Editing a minibinder against a cyanobacterial DUF4326 protein

The starting design is a helical minibinder of 67 residues that lies against a mostly helical surface of a DUF4326 domain-containing protein from Cyanophyceae. All structures and outcomes here are computed predictions, untested by experiment.

Target sequence: MNLQLMNGKVTGFVGKNKIYIGRENRRYQLAPSPLANPYVIGRDGNRTEIIAKYRLWLWHNIQHWQKTRELNPVIEELLNICERLSQGQSLIFTCWCSPKACHGEVLIRCVHWMMQQDFTS

Starting binder sequence: GSEEEELAEYNTEGSREIRRELRREVEEYGVEEVRRFLRAVVDDEEERRMWEYYLRYLERELRRRRR

The two are predicted to dock like this:
């Protein structure tokens, strides 16, 4: 599995093998990602706390889908990422926050975990 | 004990919300499913200890409520 996290200001936010994972940004014409962290520093806690909240939020979305098989934008994007990686593609998540800790690191580990679960068996 | 003292450092509104959300997930999906996920995806030693402490606390609390 080849999946990296890079700051989009360094590598560009958009491209064939790039997946933007941030919030809407009108200046850069970036639509919000379904994988953006819904928790805001200050409002919802400090950086560490909102990353922990994001982890549980991802868990909830995955478990809800496993239980009900109801699709939503979050799980649809996760499943598409998993499929592209299983096909041997190399992907780059692009965000605003690297090298500071961010939800992208949680997301990479979550995708790795999902691929080990083999949702098709 | 010393685990309670460590968690006192996390007695913020943000950490209380995390504990409430964790309880909801544990009550809905079971403690072992949540533990398995967190063990697989958490790499930071302090964060791992925090989650394990909260999970053990919830297990003890849920056992007491079975009566």
């Amino acid at each position: 599995m080849n999946l990296q996290l890079m700051n989009g200001k360094v590598t560009g936010f958009v491209g064939k093998n790039k997946i933007y994972i941030g919030r809407e940004n009108r200046r850069y014409q970036l639509a919000p990602s379904p994988l953006a962290n819904p928790y805001v520093i200050g409002r919802d806690g400090n950086r560490t706390e909102i990353i922990a909240k994001y982890r549980l939020w991802l868990w909830h979305n995955i478990q809800h889908w496993q239980k009900t098989r109801e699709l939503n934008p979050v799980i649809e994007e996760l499943l598409n990422i998993c499929e592209r990686l299983s096909q041997g593609q190399s992907l780059i998540f692009t965000c605003w926050c690297s090298p500071k800790a961010c939800h992208g690191e949680v997301l990479i580990r979550c995708v790795h975990w999902m691929m080990q679960q083999d949702f098709t068996s | 004990g010393s685990e309670e003292e460590e968690l006192a450092e996390y007695n913020t509104e943000g950490s209380r919300e995390i504990r409430r959300e964790l309880r909801r997930e544990v009550e809905e999906y079971g403690v072992e499913e949540v533990r398995r996920f967190l063990r697989a995806v958490v790499d930071d030693e302090e964060e791992r200890r925090m989650w394990e402490y909260y999970l053990r606390y919830l297990e003890r609390e849920l056992r007491r409520r079975r009566r």

The binder's second helix runs along target Glu49, Lys53, Leu56, Trp59 and His60. Its third helix covers target Arg55, Trp59, Arg109 and Trp113, and its fourth meets Ala52, Arg55 and Leu56. Each step edits the best design so far, called the reference, and is judged against it.

The first step is Trp51Arg, and the bottom line is poorer predicted binding. Trp51, in the binder's fourth helix, rests on target Ala52 and Leu56, whereas the arginine variant cannot be placed with confidence. A flexible, charged side chain is probably a poor substitute for a broad ring on this nonpolar patch.

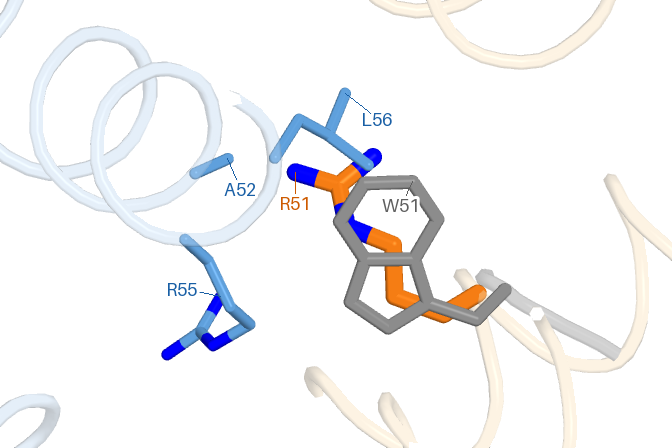
Trp51Arg is shown with target Ala52, Arg55 and Leu56, with the old side chain gray, the new one orange and target residues blue. Each close-up shows one of several predicted models, with close polar atoms joined by dashes; the text follows the consensus of the predictions, so the two can differ.

For Tyr29Val, the predicted outcome is a binder on par with the reference. Tyr29, in the second helix, lies against target Trp59 and Gln63. Valine only grazes these and Lys67, and binder Val34 loses contact with Trp59. The ring therefore seems dispensable here, but with no gain, the reference stays.

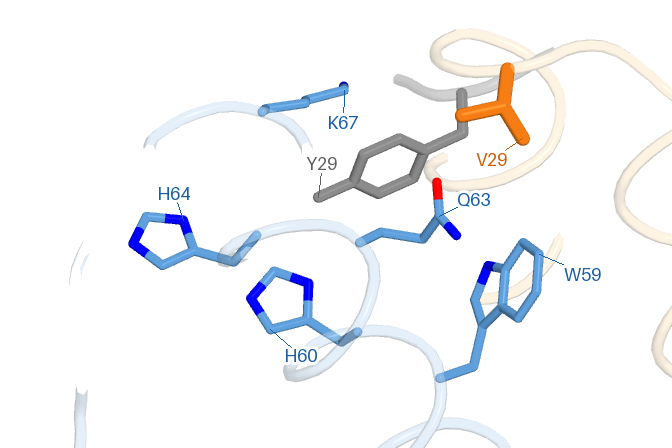
Tyr29Val is shown with target Trp59, His60, Gln63, His64 and Lys67.

The binder bearing Glu33Pro is predicted to outperform the reference. Both side chains sit against target Trp59, so the contacts do not explain the gain. Proline may steady the start of the third helix, or offer the indole ring a less polar neighbor. This design becomes the reference.

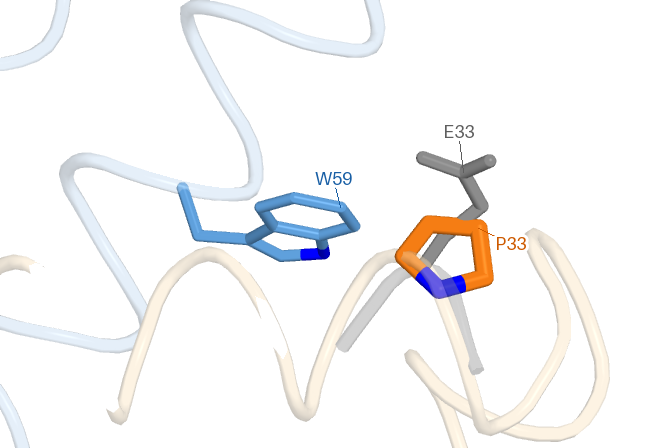
Glu33Pro is shown with target Trp59.

The binder with Ile18Arg is predicted to underperform the reference. Ile18, in the second helix, nestles against target Glu49 and Lys53, and with arginine no reliable arrangement emerges. Although those neighbors are charged, their side chains have hydrocarbon stems, which may suit a compact nonpolar partner.

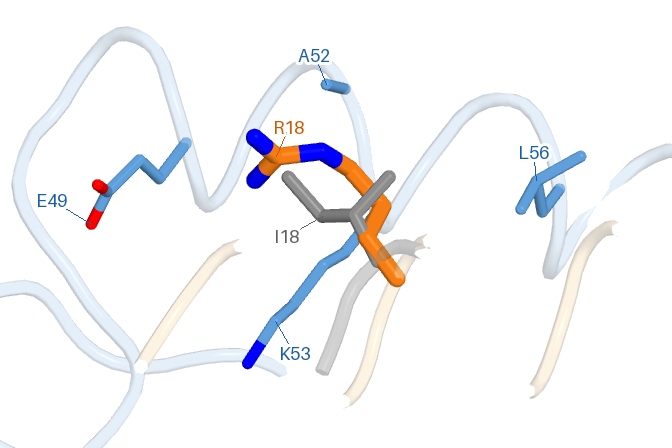
Ile18Arg is shown with target Glu49, Ala52, Lys53 and Leu56.

Next comes Thr12Lys, probably indistinguishable from the reference in predicted binding. Thr12 lies in a binder loop and only brushes target Glu49 in the current reference. Lysine could in principle pair with that acid, but it makes no lasting contact. The edit is set aside.

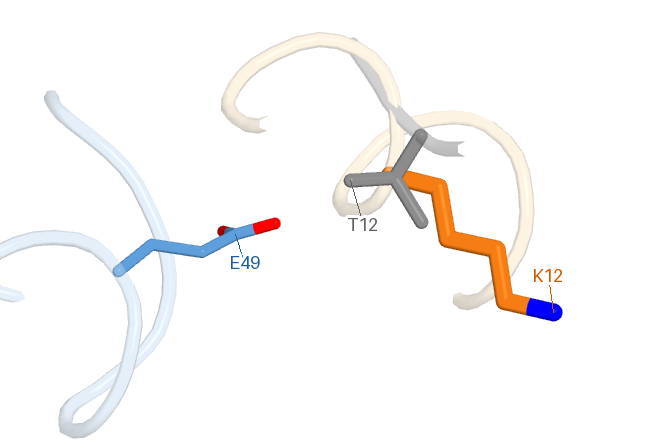
Thr12Lys is shown with target Glu49.

The bottom line on Thr12Ser is that predicted binding is unaffected. Serine turns the faint contact with target Glu49 into a hydrogen bond, yet such a bond may be worth little where water competes for it. Thr12 stays.

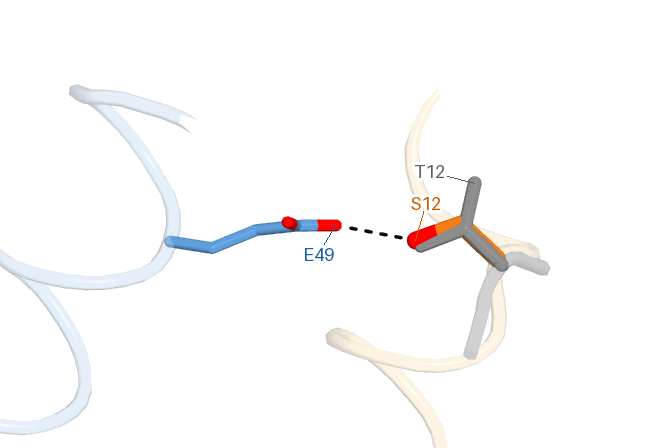
Thr12Ser is shown with target Glu49.

For Ile18Phe, the predicted outcome is a binder looser than the reference. Isoleucine's fit against target Glu49 and Lys53 again gives way to an uncertain complex. Phenylalanine is nonpolar, so charge cannot account for both losses at this position. Both replacements are larger than isoleucine, which suggests limited room.

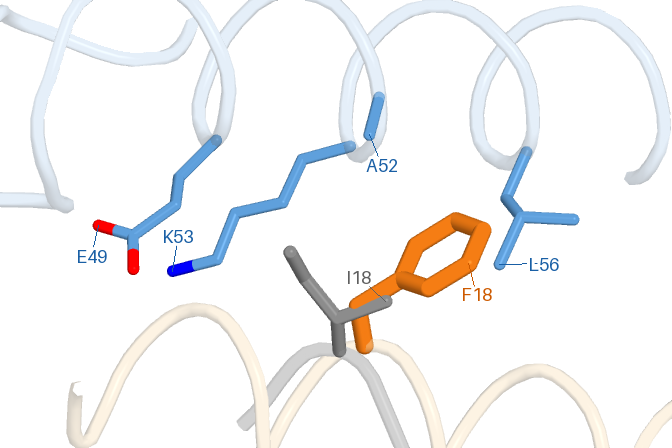
Ile18Phe is shown with target Glu49, Ala52, Lys53 and Leu56.

The binder bearing Glu25Gln is predicted to fall short of the reference. Glu25, in the second helix, lies against target Trp59 and His60 and hydrogen bonds to both. The glutamine variant has no dependable placement. Since the two side chains are nearly the same size, the likely cause is the loss of the carboxylate, a strong acceptor for ring NH groups.

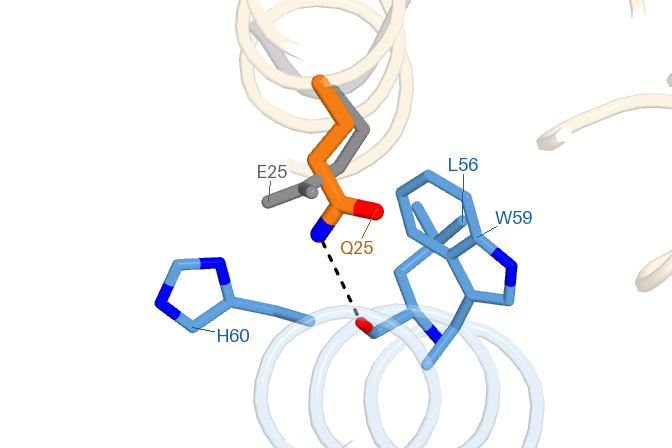
Glu25Gln is shown with target Leu56, Trp59 and His60.

The binder with Glu17Asp is expected to match the reference. The shorter acid, also in the second helix, keeps both the packing and the salt bridge with target Lys53. Elsewhere, binder Ile18 gains target Ala52 while binder Leu38 loses target Arg55. Either length apparently reaches the flexible lysine, and Glu17 stays.

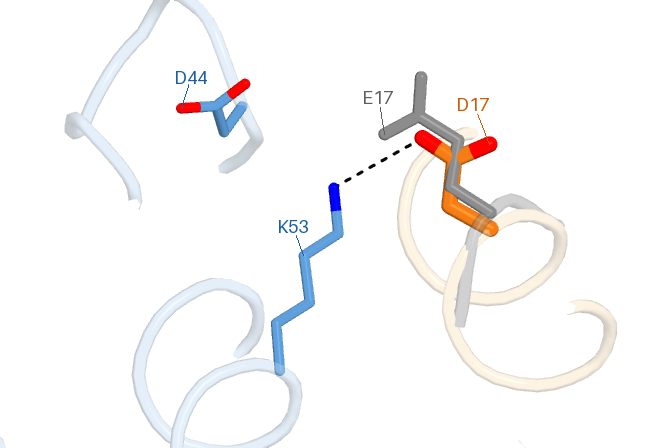
Glu17Asp is shown with target Asp44 and Lys53.

The next step combines Glu17Lys and Glu25Arg, and predicted binding is probably far looser than the reference's. The acids that engaged target Lys53, Trp59 and His60 both become positive, and the binder can no longer be positioned reliably. Repulsion from Lys53 and the loss of an acceptor are both plausible, but their shares cannot be separated.

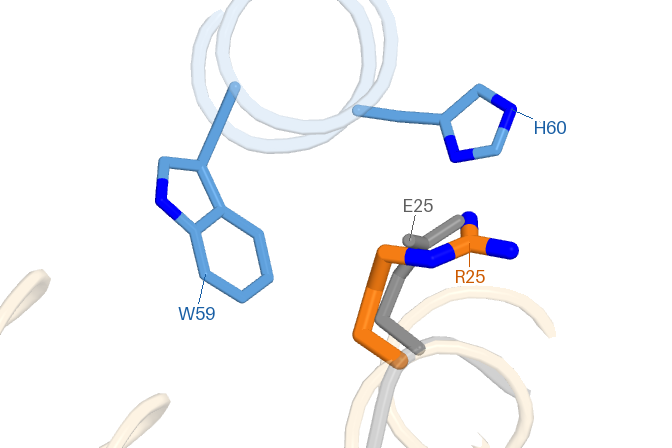
Glu25Arg is shown with target Trp59 and His60.

The bottom line on Phe37Trp is unchanged predicted binding. Phe37, in the third helix, contacts target Trp59, Cys110 and Trp113. Tryptophan keeps these, reaches Leu58 and Ile62, and hydrogen bonds to the backbone of Arg55. The site seems to accept either ring, but the added contacts bring no evident benefit, so Phe37 remains.

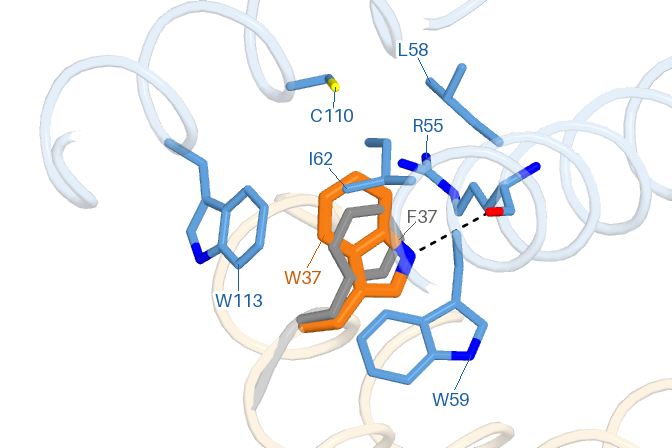
Phe37Trp is shown with target Arg55, Leu58, Trp59, Ile62, Cys110 and Trp113.

For Tyr29Ile, the predicted outcome is a binder far looser than the reference. Tyrosine leans on target Trp59 and Gln63, while the isoleucine variant finds no convincing position. Losing the ring is not a sufficient explanation, because the similar valine was tolerated, albeit before Glu33Pro. The contacts leave this difference unexplained.

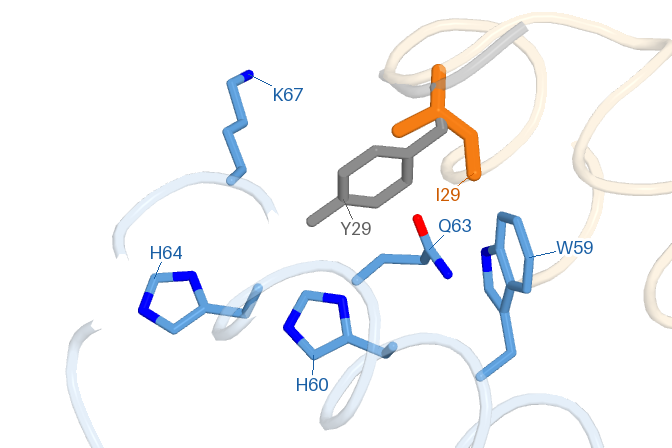
Tyr29Ile, laid onto the earlier design's pose, is shown with target Trp59, His60, Gln63, His64 and Lys67.

The binder bearing Ser15Ala is predicted to do better than the reference. Either residue makes only slight contact with target Glu49, so the interface offers no clear reason. Alanine favors helices more than serine does and may stabilize the binder's second helix. The edit is carried forward.

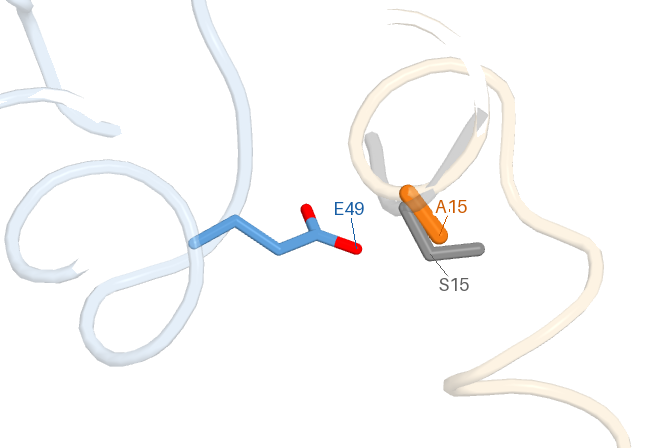
Ser15Ala is shown with target Glu49.

The binder with Tyr29Asn and Met50Pro is predicted to fall far below the reference. Asn29 keeps target Trp59, gives up Gln63 and hydrogen bonds to Lys67. Pro50 loses methionine's light touch on target Ala52, and binder Val41 trades its backbone hydrogen bond to target Arg55 for packing. Proline may disrupt the fourth helix beside Trp51, but neither edit is tested alone.

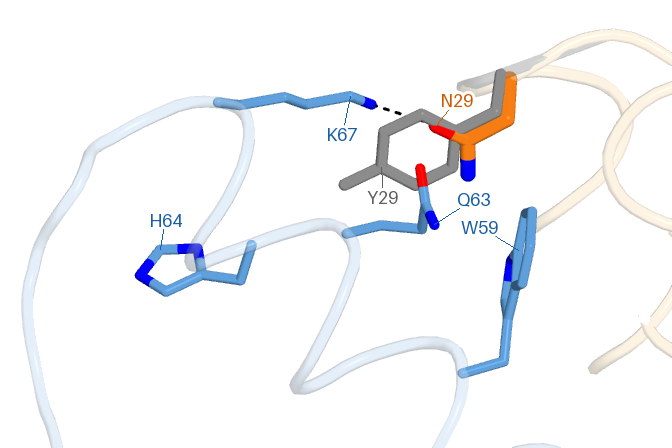
Tyr29Asn is shown with target Trp59, Gln63, His64 and Lys67.

Next is Glu21Met, probably tighter than the reference in predicted binding. Glu21, in the second helix, scarcely reaches target Leu56, whereas methionine settles against both Leu56 and Lys53. Binder Val41 also gains target Trp113, while binder Phe37 loses Cys110. A flexible nonpolar chain plausibly covers the leucine and the lysine's stem better than an acid does. This becomes the reference.

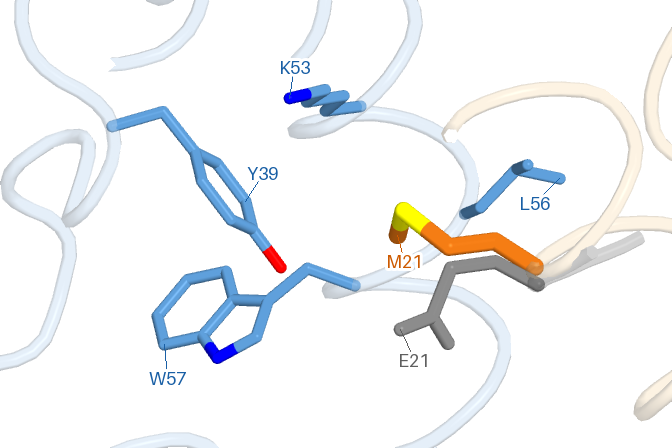
Glu21Met is shown with target Tyr39, Lys53, Leu56 and Trp57.

The bottom line on Ile18Val together with Val41Thr is improved predicted binding. Val18 keeps isoleucine's contacts with target Glu49, Ala52 and Lys53, consistent with a tight space. Thr41, in the third helix, stays against target Arg109 and Trp113. It loses a backbone hydrogen bond to Arg109, keeps that to Arg55, and also bonds to Arg55 through its hydroxyl.

Elsewhere, the backbone of binder Ala15 bonds to target Glu49, Phe37 regains target Cys110, and Glu17 stops packing against target Lys53. Threonine's valine-like shape with an added polar group may suit an arginine neighbor, but the gain belongs to the pair. Both edits are kept.

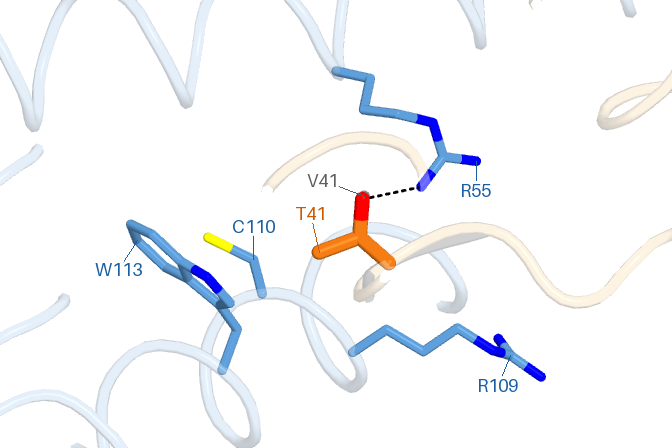
Val41Thr is shown with target Arg55, Arg109, Cys110 and Trp113.

For Asp43Thr, the predicted outcome is a binder level with the reference. In the loop after the third helix, threonine still touches target Arg109 but cannot form aspartate's salt bridge. That bridge apparently contributes little, perhaps because it is exposed to water. The edit is not adopted.

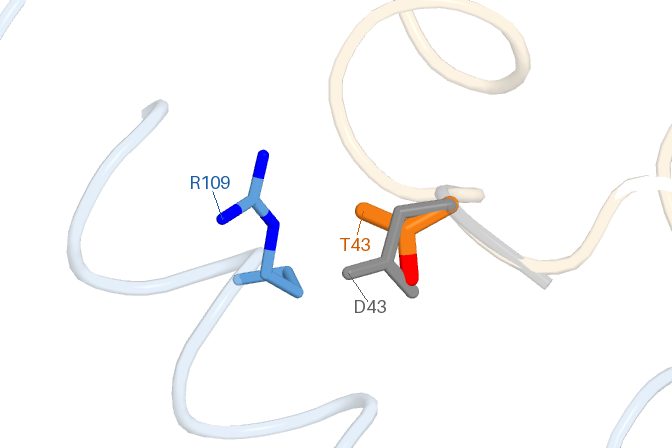
Asp43Thr is shown with target Arg109.

The binder bearing Val34Tyr is predicted to outperform the reference. Valine, in the third helix, touches only target Trp59, while tyrosine spans Trp59 and Leu56. Binder Glu17 packs against target Lys53 again. Meanwhile, Glu25 loses its hydrogen bond to target Trp59, Tyr29 its packing there, and Thr41 its backbone bond to target Arg55. Broader coverage of the nonpolar surface presumably outweighs these losses, and the edit is kept.

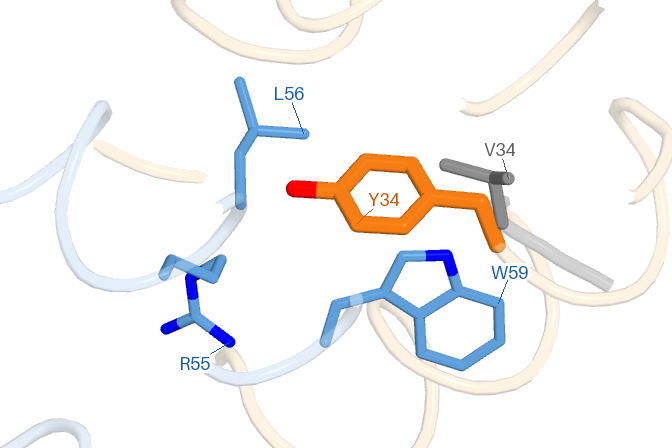
Val34Tyr is shown with target Arg55, Leu56 and Trp59.

The best design overall carries Ser15Ala, Ile18Val, Glu21Met, Glu33Pro, Val34Tyr and Val41Thr. It is predicted to bind far better than the starting design, and its interface is modelled with confidence.

Final binder sequence: GSEEEELAEYNTEGAREVRRMLRREVEEYGVEPYRRFLRATVDDEEERRMWEYYLRYLERELRRRRR

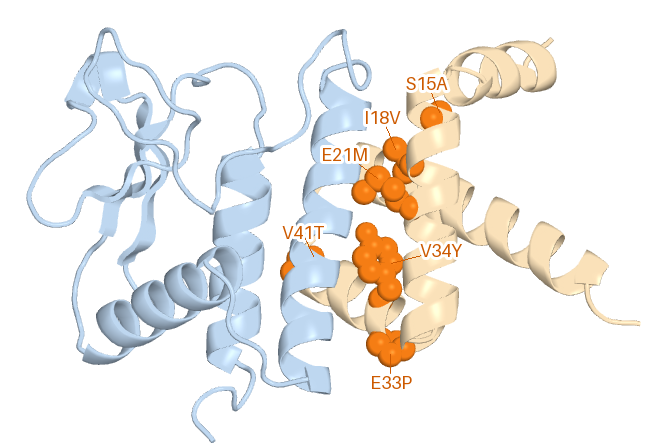
The whole final complex is shown with the target pale blue, the binder pale orange and the side chains that differ from the start as orange spheres.

For this target, the predictions favor nonpolar and aromatic cover over Ala52, Leu56, Trp59 and Trp113, supplied by binder Met21, Leu22, Tyr34, Phe37 and Trp51. Binder position 37 accepts either phenylalanine or tryptophan, while position 18 prefers a compact, branched side chain. Around this core, the predictions favor an acid at binder position 25 facing target His60, and the best design keeps an acid at 17 facing Lys53 and has Thr41 bonding to Arg55. Ala15 and Pro33 are also favored, possibly for supporting the binder's helices, while positions 12 and 43 tolerate the changes tried.

The predictions argue against large side chains at binder position 18, arginine in place of Trp51, glutamine at 25, and reversing the charges at 17 and 25 together. They also disfavor isoleucine at 29, and asparagine there combined with proline at 50.